# Reshaping a minibinder for a Chitinophaga DMP19 family protein

The target is a DMP19 family protein from Chitinophaga, possibly just one domain of it: MLQSLIPADVYLQSKNKEMETPEQSLYATADKLRTYMQTRKPEKVPEEFNQLMLADFFVYNLNQGGFAQLLYNSGGQYLAEMEDLLLASEAPVTHSFYLRAIECCTKDIPRYHAFLESDYMSDNELKNELQLISIEYFQSGTAFMQEAGQYVGKLAYDLSCYLDRP

The starting design is a helical minibinder of 69 residues: SFIKEALKVFKKFYREWKKEHPDENSLDELYEEMKETKSPVKMLKIMFKFMEKLSEEDLEKLFDFLEEE

In silico complex, binder last:
Amino acid sequence: MLQSLIPADVYLQSKNKEMETPEQSLYATADKLRTYMQTRKPEKVPEEFNQLMLADFFVYNLNQGGFAQLLYNSGGQYLAEMEDLLLASEAPVTHSFYLRAIECCTKDIPRYHAFLESDYMSDNELKNELQLISIEYFQSGTAFMQEAGQYVGKLAYDLSCYLDRP
Amino acid sequence: SFIKEALKVFKKFYREWKKEHPDENSLDELYEEMKETKSPVKMLKIMFKFMEKLSEEDLEKLFDFLEEE
Repeated sequence: MLQSLIPADVYLQSKNKEMETPEQSLYATADKLRTYMQTRKPEKVPEEFNQLMLADFFVYNLNQGGFAQLLYNSGGQYLAEMEDLLLASEAPVTHSFYLRAIECCTKDIPRYHAFLESDYMSDNELKNELQLISIEYFQSGTAFMQEAGQYVGKLAYDLSCYLDRP
Repeated sequence: SFIKEALKVFKKFYREWKKEHPDENSLDELYEEMKETKSPVKMLKIMFKFMEKLSEEDLEKLFDFLEEE
């Protein structure tokens, strides 16, 4: 109830949003969806919004700690869904680096399992390999939201329409 | 290739597992999905789902097969 009340000054905050990075805009949009799900507890939401939540997870973890953080926090989950996101958003540079990171995991499956079971802060051979790929990715001059901005923007627009329905 | 090698290992493991657990079908759908997968990323996801259903003892057996490659 309280979170569904939007005072007039929220419009002014949205207008100032023009100064936000694409990533900050995504995080804010995902927060709206997360809040909606927590407060309204809908039985079902359109499946496209699963990709919005996945984009939020992907961008946050990738920017927080590279492919090592992303693949560690995934827990071995969402791996195919993250590739589906990269394909749907037409993000070929990010997709190429993601596949390189996945290859590091597939070449030694017990090693990836051990990484997931470890303390992330501990020294780890797979983590180090993934961070080398991460450094190369960050030096490439391409960010995921530069490639995926139109697609993610569409998801954000669709969510806005969905949340405004009667 | 990763997909061929993964299927080879998991086929061997699955047959041994069925002999030891003849009344269990918990891995059947995952194994069928694995046989149809052409994507390395999807294969890795399926492998982890497979592993989640295993006892620690059976997981060690699977890892032994994977390391014999």

The site on the target includes a loop from Gly75 to Tyr78, followed by a helix bearing Leu79 and the acidic Glu81, Glu83 and Asp84. Beside it, the target's helical Ile102, Thr106, Ile109, Pro110, Tyr112, His113 and Leu116 form a largely nonpolar surface. The binder meets this site mainly with its third helix, helped by its first and fourth.

Every structure and binding effect here comes from computation, not experiment. Each round alters the running best, and changes carry forward only where stated.

## Round 1: F48A, M51Q, F63L, E69Y

The binder's Phe48 rests against the target's Gly76, Tyr112, His113 and Leu116. Met51 meets the target's Ile109 and His113, Phe63 meets Pro110 and His113, and Glu69 has no regular partner. What happens when all four are replaced?

Result: The set is predicted to be severely damaging, and the binder cannot be placed reliably. Lost nonpolar surface is a likely cause, though no single change can be blamed.

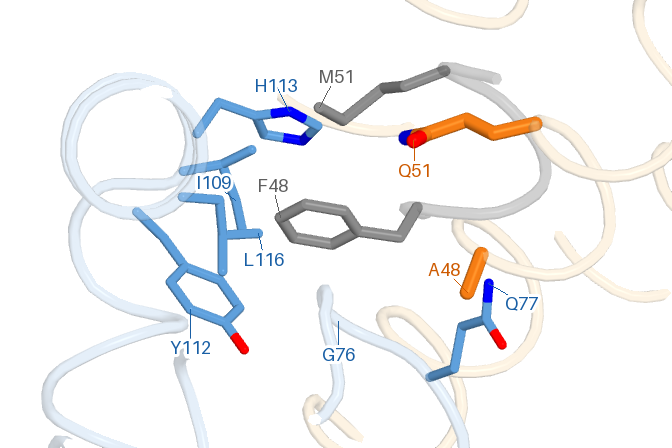
F48A and M51Q near the target's Ile109, Tyr112 and His113, with old side chains gray, new ones orange and target residues blue. Here and below, any dashes link polar atoms that lie close in one sampled model; a bond that most other predictions lack is treated as absent in the text.

## Round 2: L44I, F63W, L66V, E67D

The binder's Leu44 nestles among the target's Leu79, Ile102, Thr106 and Tyr112. Phe63, Leu66 and, faintly, Glu67 share the target's Pro110. How do chemically similar replacements fare?

Result: They are predicted to be very damaging, leaving no trustworthy pose. Shape may matter here as much as chemical class.

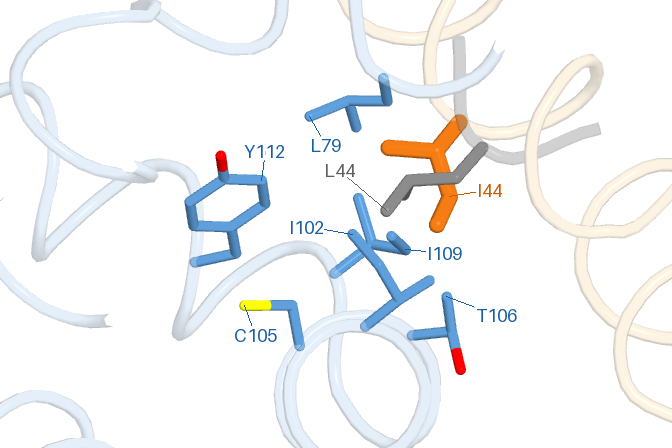
L44I among the target's Leu79, Ile102, Thr106 and Tyr112.

## Round 3: K45Q

The binder's Lys45 forms a salt bridge with the target's Glu81. What does a neutral amide do in its place?

Result: This change is predicted to be strongly advantageous, and it enters the running best. Gln45 hydrogen-bonds to the target's Glu81 and to the backbone of Tyr78, Leu79 and Ala80, while leaning on Tyr78 and Leu79. An amide can both donate and accept hydrogen bonds, which probably suits this exposed backbone better than lysine's charge.

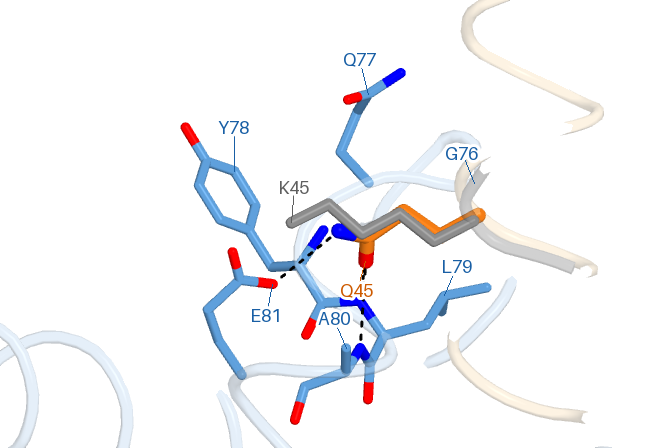
K45Q beside the target's Tyr78, Leu79, Ala80 and Glu81.

## Round 4: E68A

The binder's Glu68, in helix 4, has no lasting contact with the target. Does its side chain matter?

Result: Alanine is predicted to be tolerated, with essentially no effect. It makes no steady contact either, and the running best keeps glutamate.

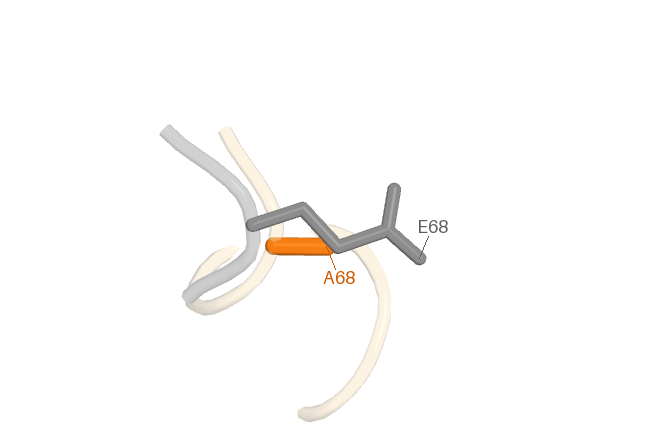
E68A, with no target residue near enough to draw.

## Round 5: L44N, F48Y, M51Q, L59N

The binder's Leu44, Phe48 and Met51 line one face of helix 3, spanning the target from Leu79 to His113. Leu59 also touches the target's His113. What follows from adding polar groups at each?

Result: The predicted effect is heavily damaging, with no dependable placement. Burying amides against nonpolar surface is a plausible cost, but the tyrosine cannot be judged in this company.

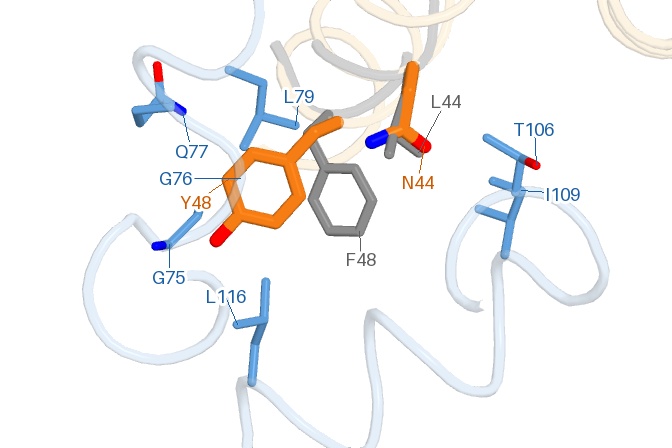
F48Y and L44N overlaid on the earlier design's pose, near the target's Gly76, Leu79 and Leu116.

## Round 6: S39G, K42H, E52L, E67W

The binder's Lys42 lies against the target's Ala80. Ser39, Glu52 and Glu67 only graze the target's Glu83, Gln77 and Pro110, respectively. How does the design respond at its edges?

Result: Together these are predicted to be highly damaging. His42 still meets the target's Ala80 and Trp67 settles on Pro110, but Gly39 and Leu52 hold nothing steadily. The binder's Phe2 shifts from the target's Thr106 and Ile109 to Lys107. These modest differences do not explain so large a loss.

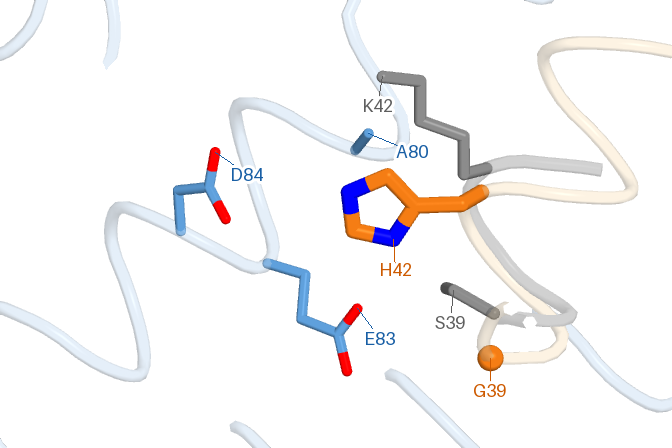
K42H and S39G near the target's Ala80, Glu83 and Asp84.

## Round 7: S39N, V41I, Q45S, F63L

The binder's Val41 fits against the target's Leu79, Glu83 and Ile102, while Gln45 bonds to the backbone around Leu79. Ser39 skims the target's Glu83, and Phe63 covers Pro110 and His113. What does resizing them do?

Result: The combination is predicted to be sharply damaging. Ile41 adds the target's Ala80, Leu63 keeps its partners, and Asn39 makes only slight contact. Ser45 bonds to the target's Gly76 backbone in place of glutamine's network. Its shorter reach is the leading suspect, though untested alone.

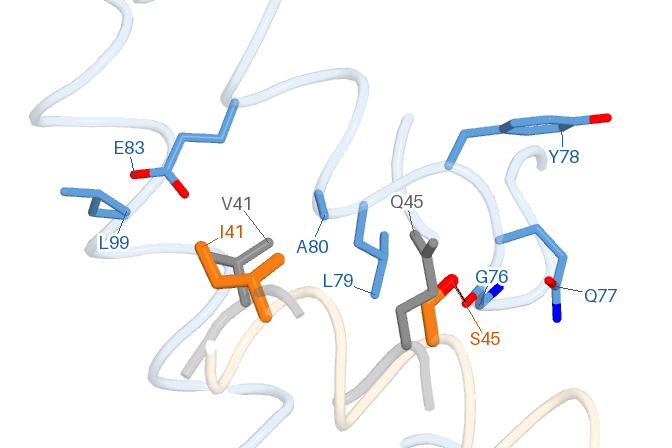
V41I and Q45S near the target's Gly76, Leu79, Ala80 and Glu83.

## Round 8: V41T

The binder's Val41 sits where the target's nonpolar Leu79 and Ile102 meet the charged Glu83. What does a hydroxyl on a similar shape bring?

Result: Threonine is predicted to be tolerated, without clear gain, so valine stays. Thr41 keeps the same neighbours and hydrogen-bonds to the target's Glu83, perhaps just repaying the cost of shedding water.

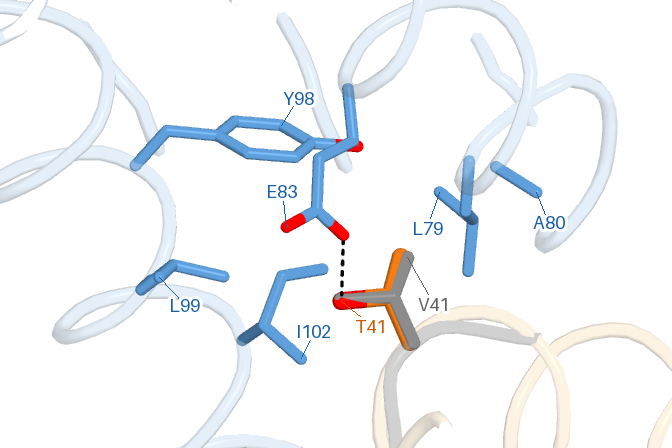
V41T beside the target's Leu79, Glu83 and Ile102.

## Round 9: F2Y, L44K, F48E, E67D

The binder's Phe2 touches the target's Thr106 and Ile109, Leu44 and Phe48 flank Tyr112, and Glu67 brushes Pro110. How is this mix of polar and charged replacements received?

Result: It is predicted to be deeply damaging, and no convincing complex emerges. Charges at binder positions 44 and 48 probably suffer against so nonpolar a surface.

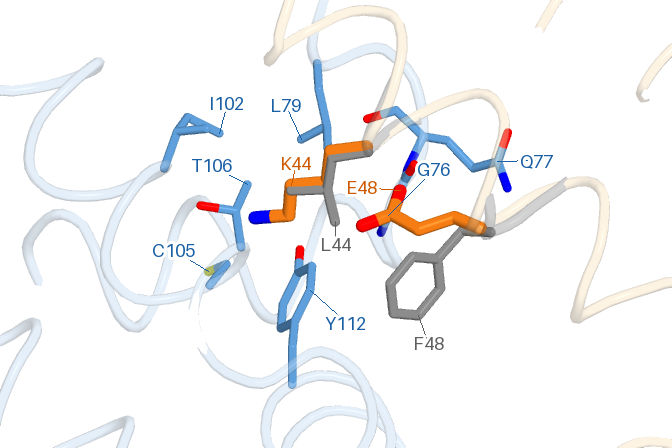
L44K and F48E overlaid on the earlier design's pose, near the target's Leu79, Ile102 and Tyr112.

## Round 10: I3L

The binder's Ile3, in helix 1, makes no consistent target contact. Does its isomer behave differently?

Result: Leucine is predicted to be tolerated, leaving things much as they were. It finds no steady partner either, and the running best is unchanged.

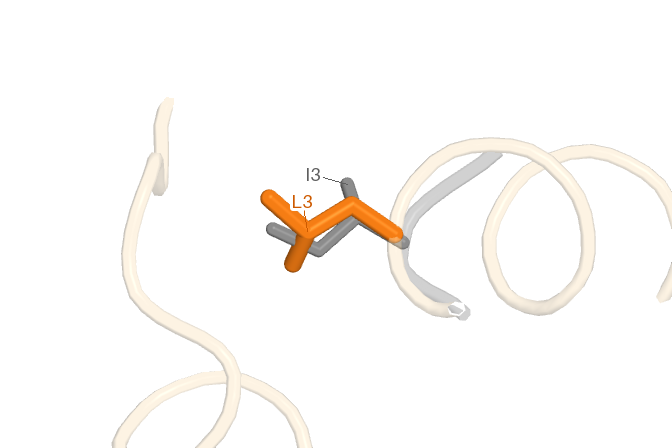
I3L, with no target residue within drawing range.

## Round 11: I3L, S39R, V41T, F48Y

The binder's Ile3 is unengaged, Ser39 and Val41 adjoin the target's Glu83, and Phe48 lies between the target's Gly76 and Leu116. What do these changes do together?

Result: The set is predicted to be advantageous, and all four join the running best. Arg39 forms salt bridges with the target's Glu83 and Asp84 and bonds to the Ala80 backbone. Tyr48 keeps phenylalanine's contacts, adds the target's Gly75 and hydrogen-bonds to Glu117. Thr41 bonds to the target's Glu83, and Leu3 reaches Thr106.

Since I3L and V41T were each neutral alone, arginine and tyrosine are the likelier contributors, pairing with acids at opposite ends of the site. Neither is isolated, however.

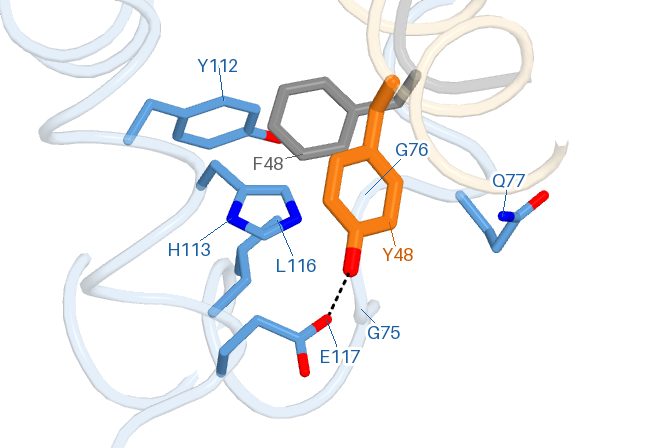
F48Y among the target's Gly75, Tyr112, His113, Leu116 and Glu117.

## Round 12: L44I

The binder's Leu44 now touches the target's Leu79, Thr106 and Tyr112. What happens if only its branch point moves?

Result: This one change is predicted to be severely damaging. Ile44 leaves the target's Leu79 and takes up Cys105 and Ile109, while the binder's Tyr48 loses its bond to the target's Glu117. Branching nearer the backbone seems to unsettle the fit, which may also help explain round 2.

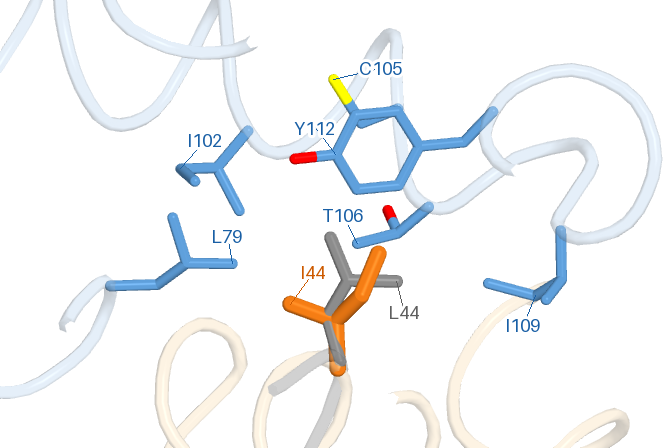
L44I beside the target's Leu79, Cys105, Ile109 and Tyr112.

## Round 13: E67R

The binder's Glu67 currently has no stable partner on the target. What does reversing its charge do?

Result: Arginine is predicted to be tolerated, making no real difference, and is not kept. It merely grazes the target's Pro110, which offers no charge to pair with.

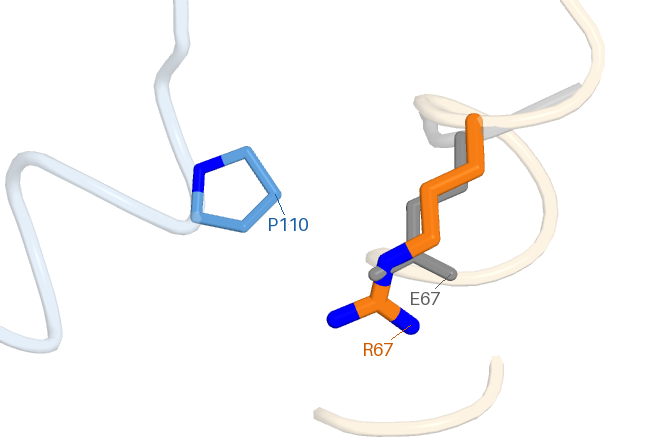
E67R near the target's Pro110.

## Round 14: F2H, T41V, Y48I, F63L

The binder's Phe2 leans on the target's Lys107, Thr41 bonds to Glu83, Tyr48 bonds to Glu117, and Phe63 covers Pro110 and His113. How does the design fare with these replaced?

Result: The set is predicted to be tolerated, about level with the running best, which stands. Both hydrogen bonds go. Ile48 retains only the target's Tyr112 and Leu116, and Leu63 only Pro110, while His2 gains a bond to the Lys107 backbone. Gains may offset losses, but a ring at binder position 48 appears dispensable in this setting.

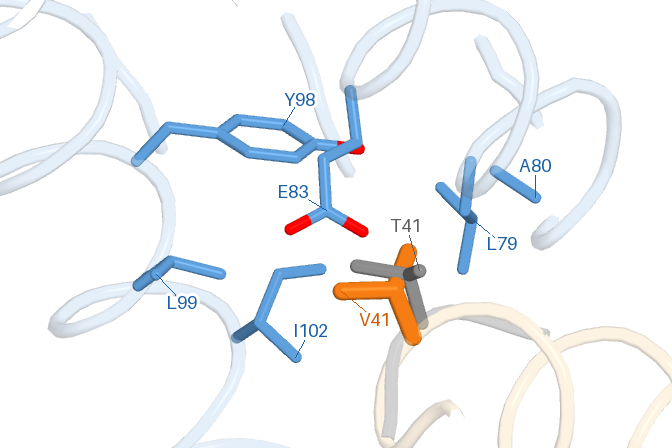
T41V near the target's Leu79, Ala80, Glu83 and Ile102.

## Round 15: A6K, Y48H, E52R, L59D

The binder's Ala6 skims the target's Ile109, Tyr48 spans Gly75 to Glu117, and Leu59 touches His113. Glu52 has no steady partner. What comes of changing all four?

Result: The predicted outcome is strongly damaging. Lys6 gains the target's Thr106, Lys107 and Ile109, but Arg52 and Asp59 engage nothing steadily. His48 stays with the target's Gly75 and Gly76 and gives up Tyr112 and Leu116, which even isoleucine held. The binder's Phe63 also disengages, so lost nonpolar packing is a reasonable explanation.

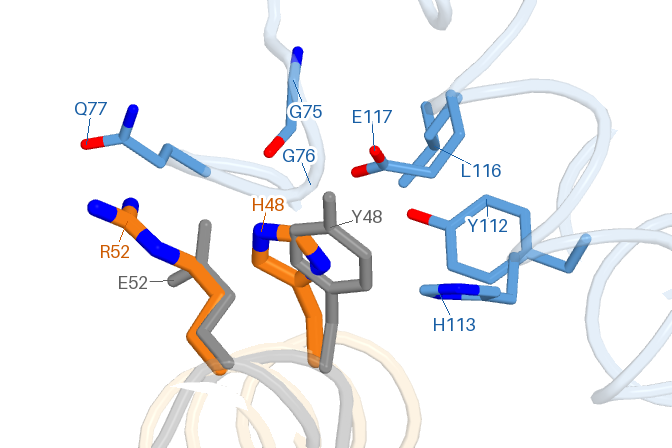
Y48H and E52R near the target's Gly75, Gly76, Tyr112 and Leu116.

## Round 16: A6M, T41W, M51T, L66I

The binder's Thr41 sits between the target's Leu79, Ala80, Glu83 and Ile102. Met51, Leu66 and, lightly, Ala6 surround the target's Ile109. How do these new sizes and shapes fit?

Result: They are predicted to be very damaging, and the binder finds no reliable position. Tryptophan may crowd a space suited to small residues, though the other changes could contribute.

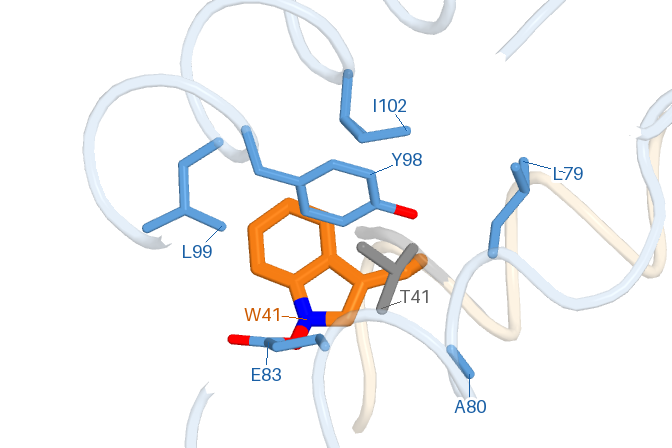
T41W against the target's Leu79, Glu83 and Ile102.

## Round 17: M51K

The binder's Met51 lies across the target's Ile109 and His113, not far from Glu117. What does lysine offer here?

Result: Lysine is predicted to be damaging, though more moderately. It forms a salt bridge with the target's Glu117 and keeps His113, but loses Ile109. The binder's Gln45 also drops its bond to the target's Glu81. The new charge pair apparently does not repay these losses.

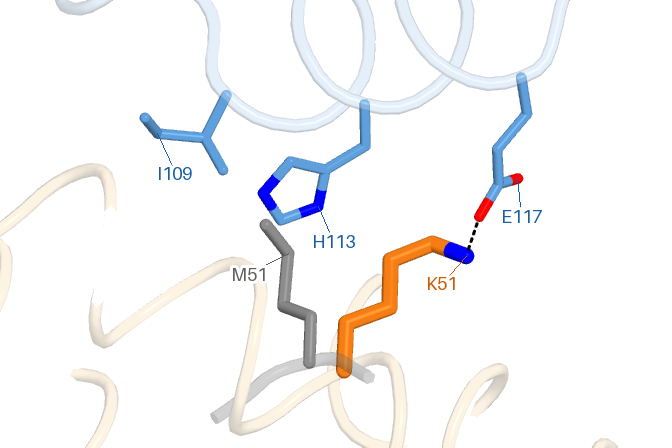
M51K beside the target's Ile109, His113 and Glu117.

## What this target wants

The best design carries K45Q from round 3 and I3L, S39R, V41T and F48Y from round 11. It is predicted to bind far better than the start, with a confidently modelled interface: SFLKEALKVFKKFYREWKKEHPDENSLDELYEEMKETKRPTKMLQIMYKFMEKLSEEDLEKLFDFLEEE

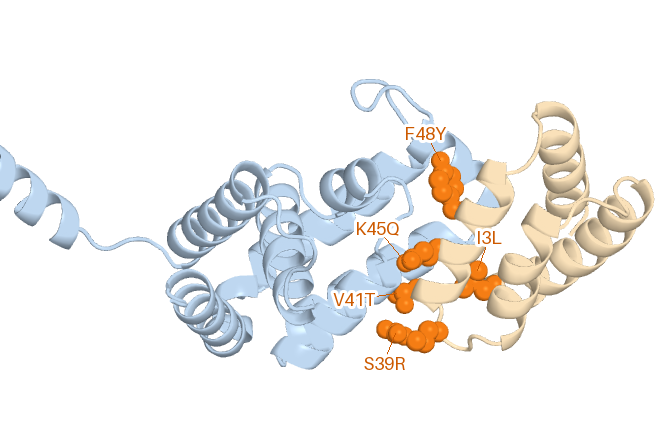
The final complex, with the target pale blue, the binder pale orange and the side chains that differ from the start as orange spheres.

The predictions favor a nonpolar centre with polar edges. In the binder's centre, they favor leucine at 44 against the target's Leu79, Thr106 and Tyr112, and methionine at 51 over Ile109. Binder position 48 appears to need a sizeable hydrophobic group reaching the target's Tyr112 and Leu116, with tyrosine also able to bond to Glu117. The binder's Leu59, Phe63 and Leu66 extend this cover across the target's Ile109, Pro110 and His113.

At the edge, the clearest preference is glutamine at binder position 45, bonding to the target's backbone at Leu79 and Ala80. Arginine at 39 suits the target's Glu83 and Asp84, although its own contribution is untested. Valine and threonine serve about equally at binder position 41, and positions 3, 67 and 68 accept the single changes tried.

The predictions argue most directly against isoleucine at binder position 44 and lysine at 51. Grouped changes also caution against charges or amides at 44 and 59, alanine, glutamate or histidine at 48, serine at 45 and tryptophan at 41.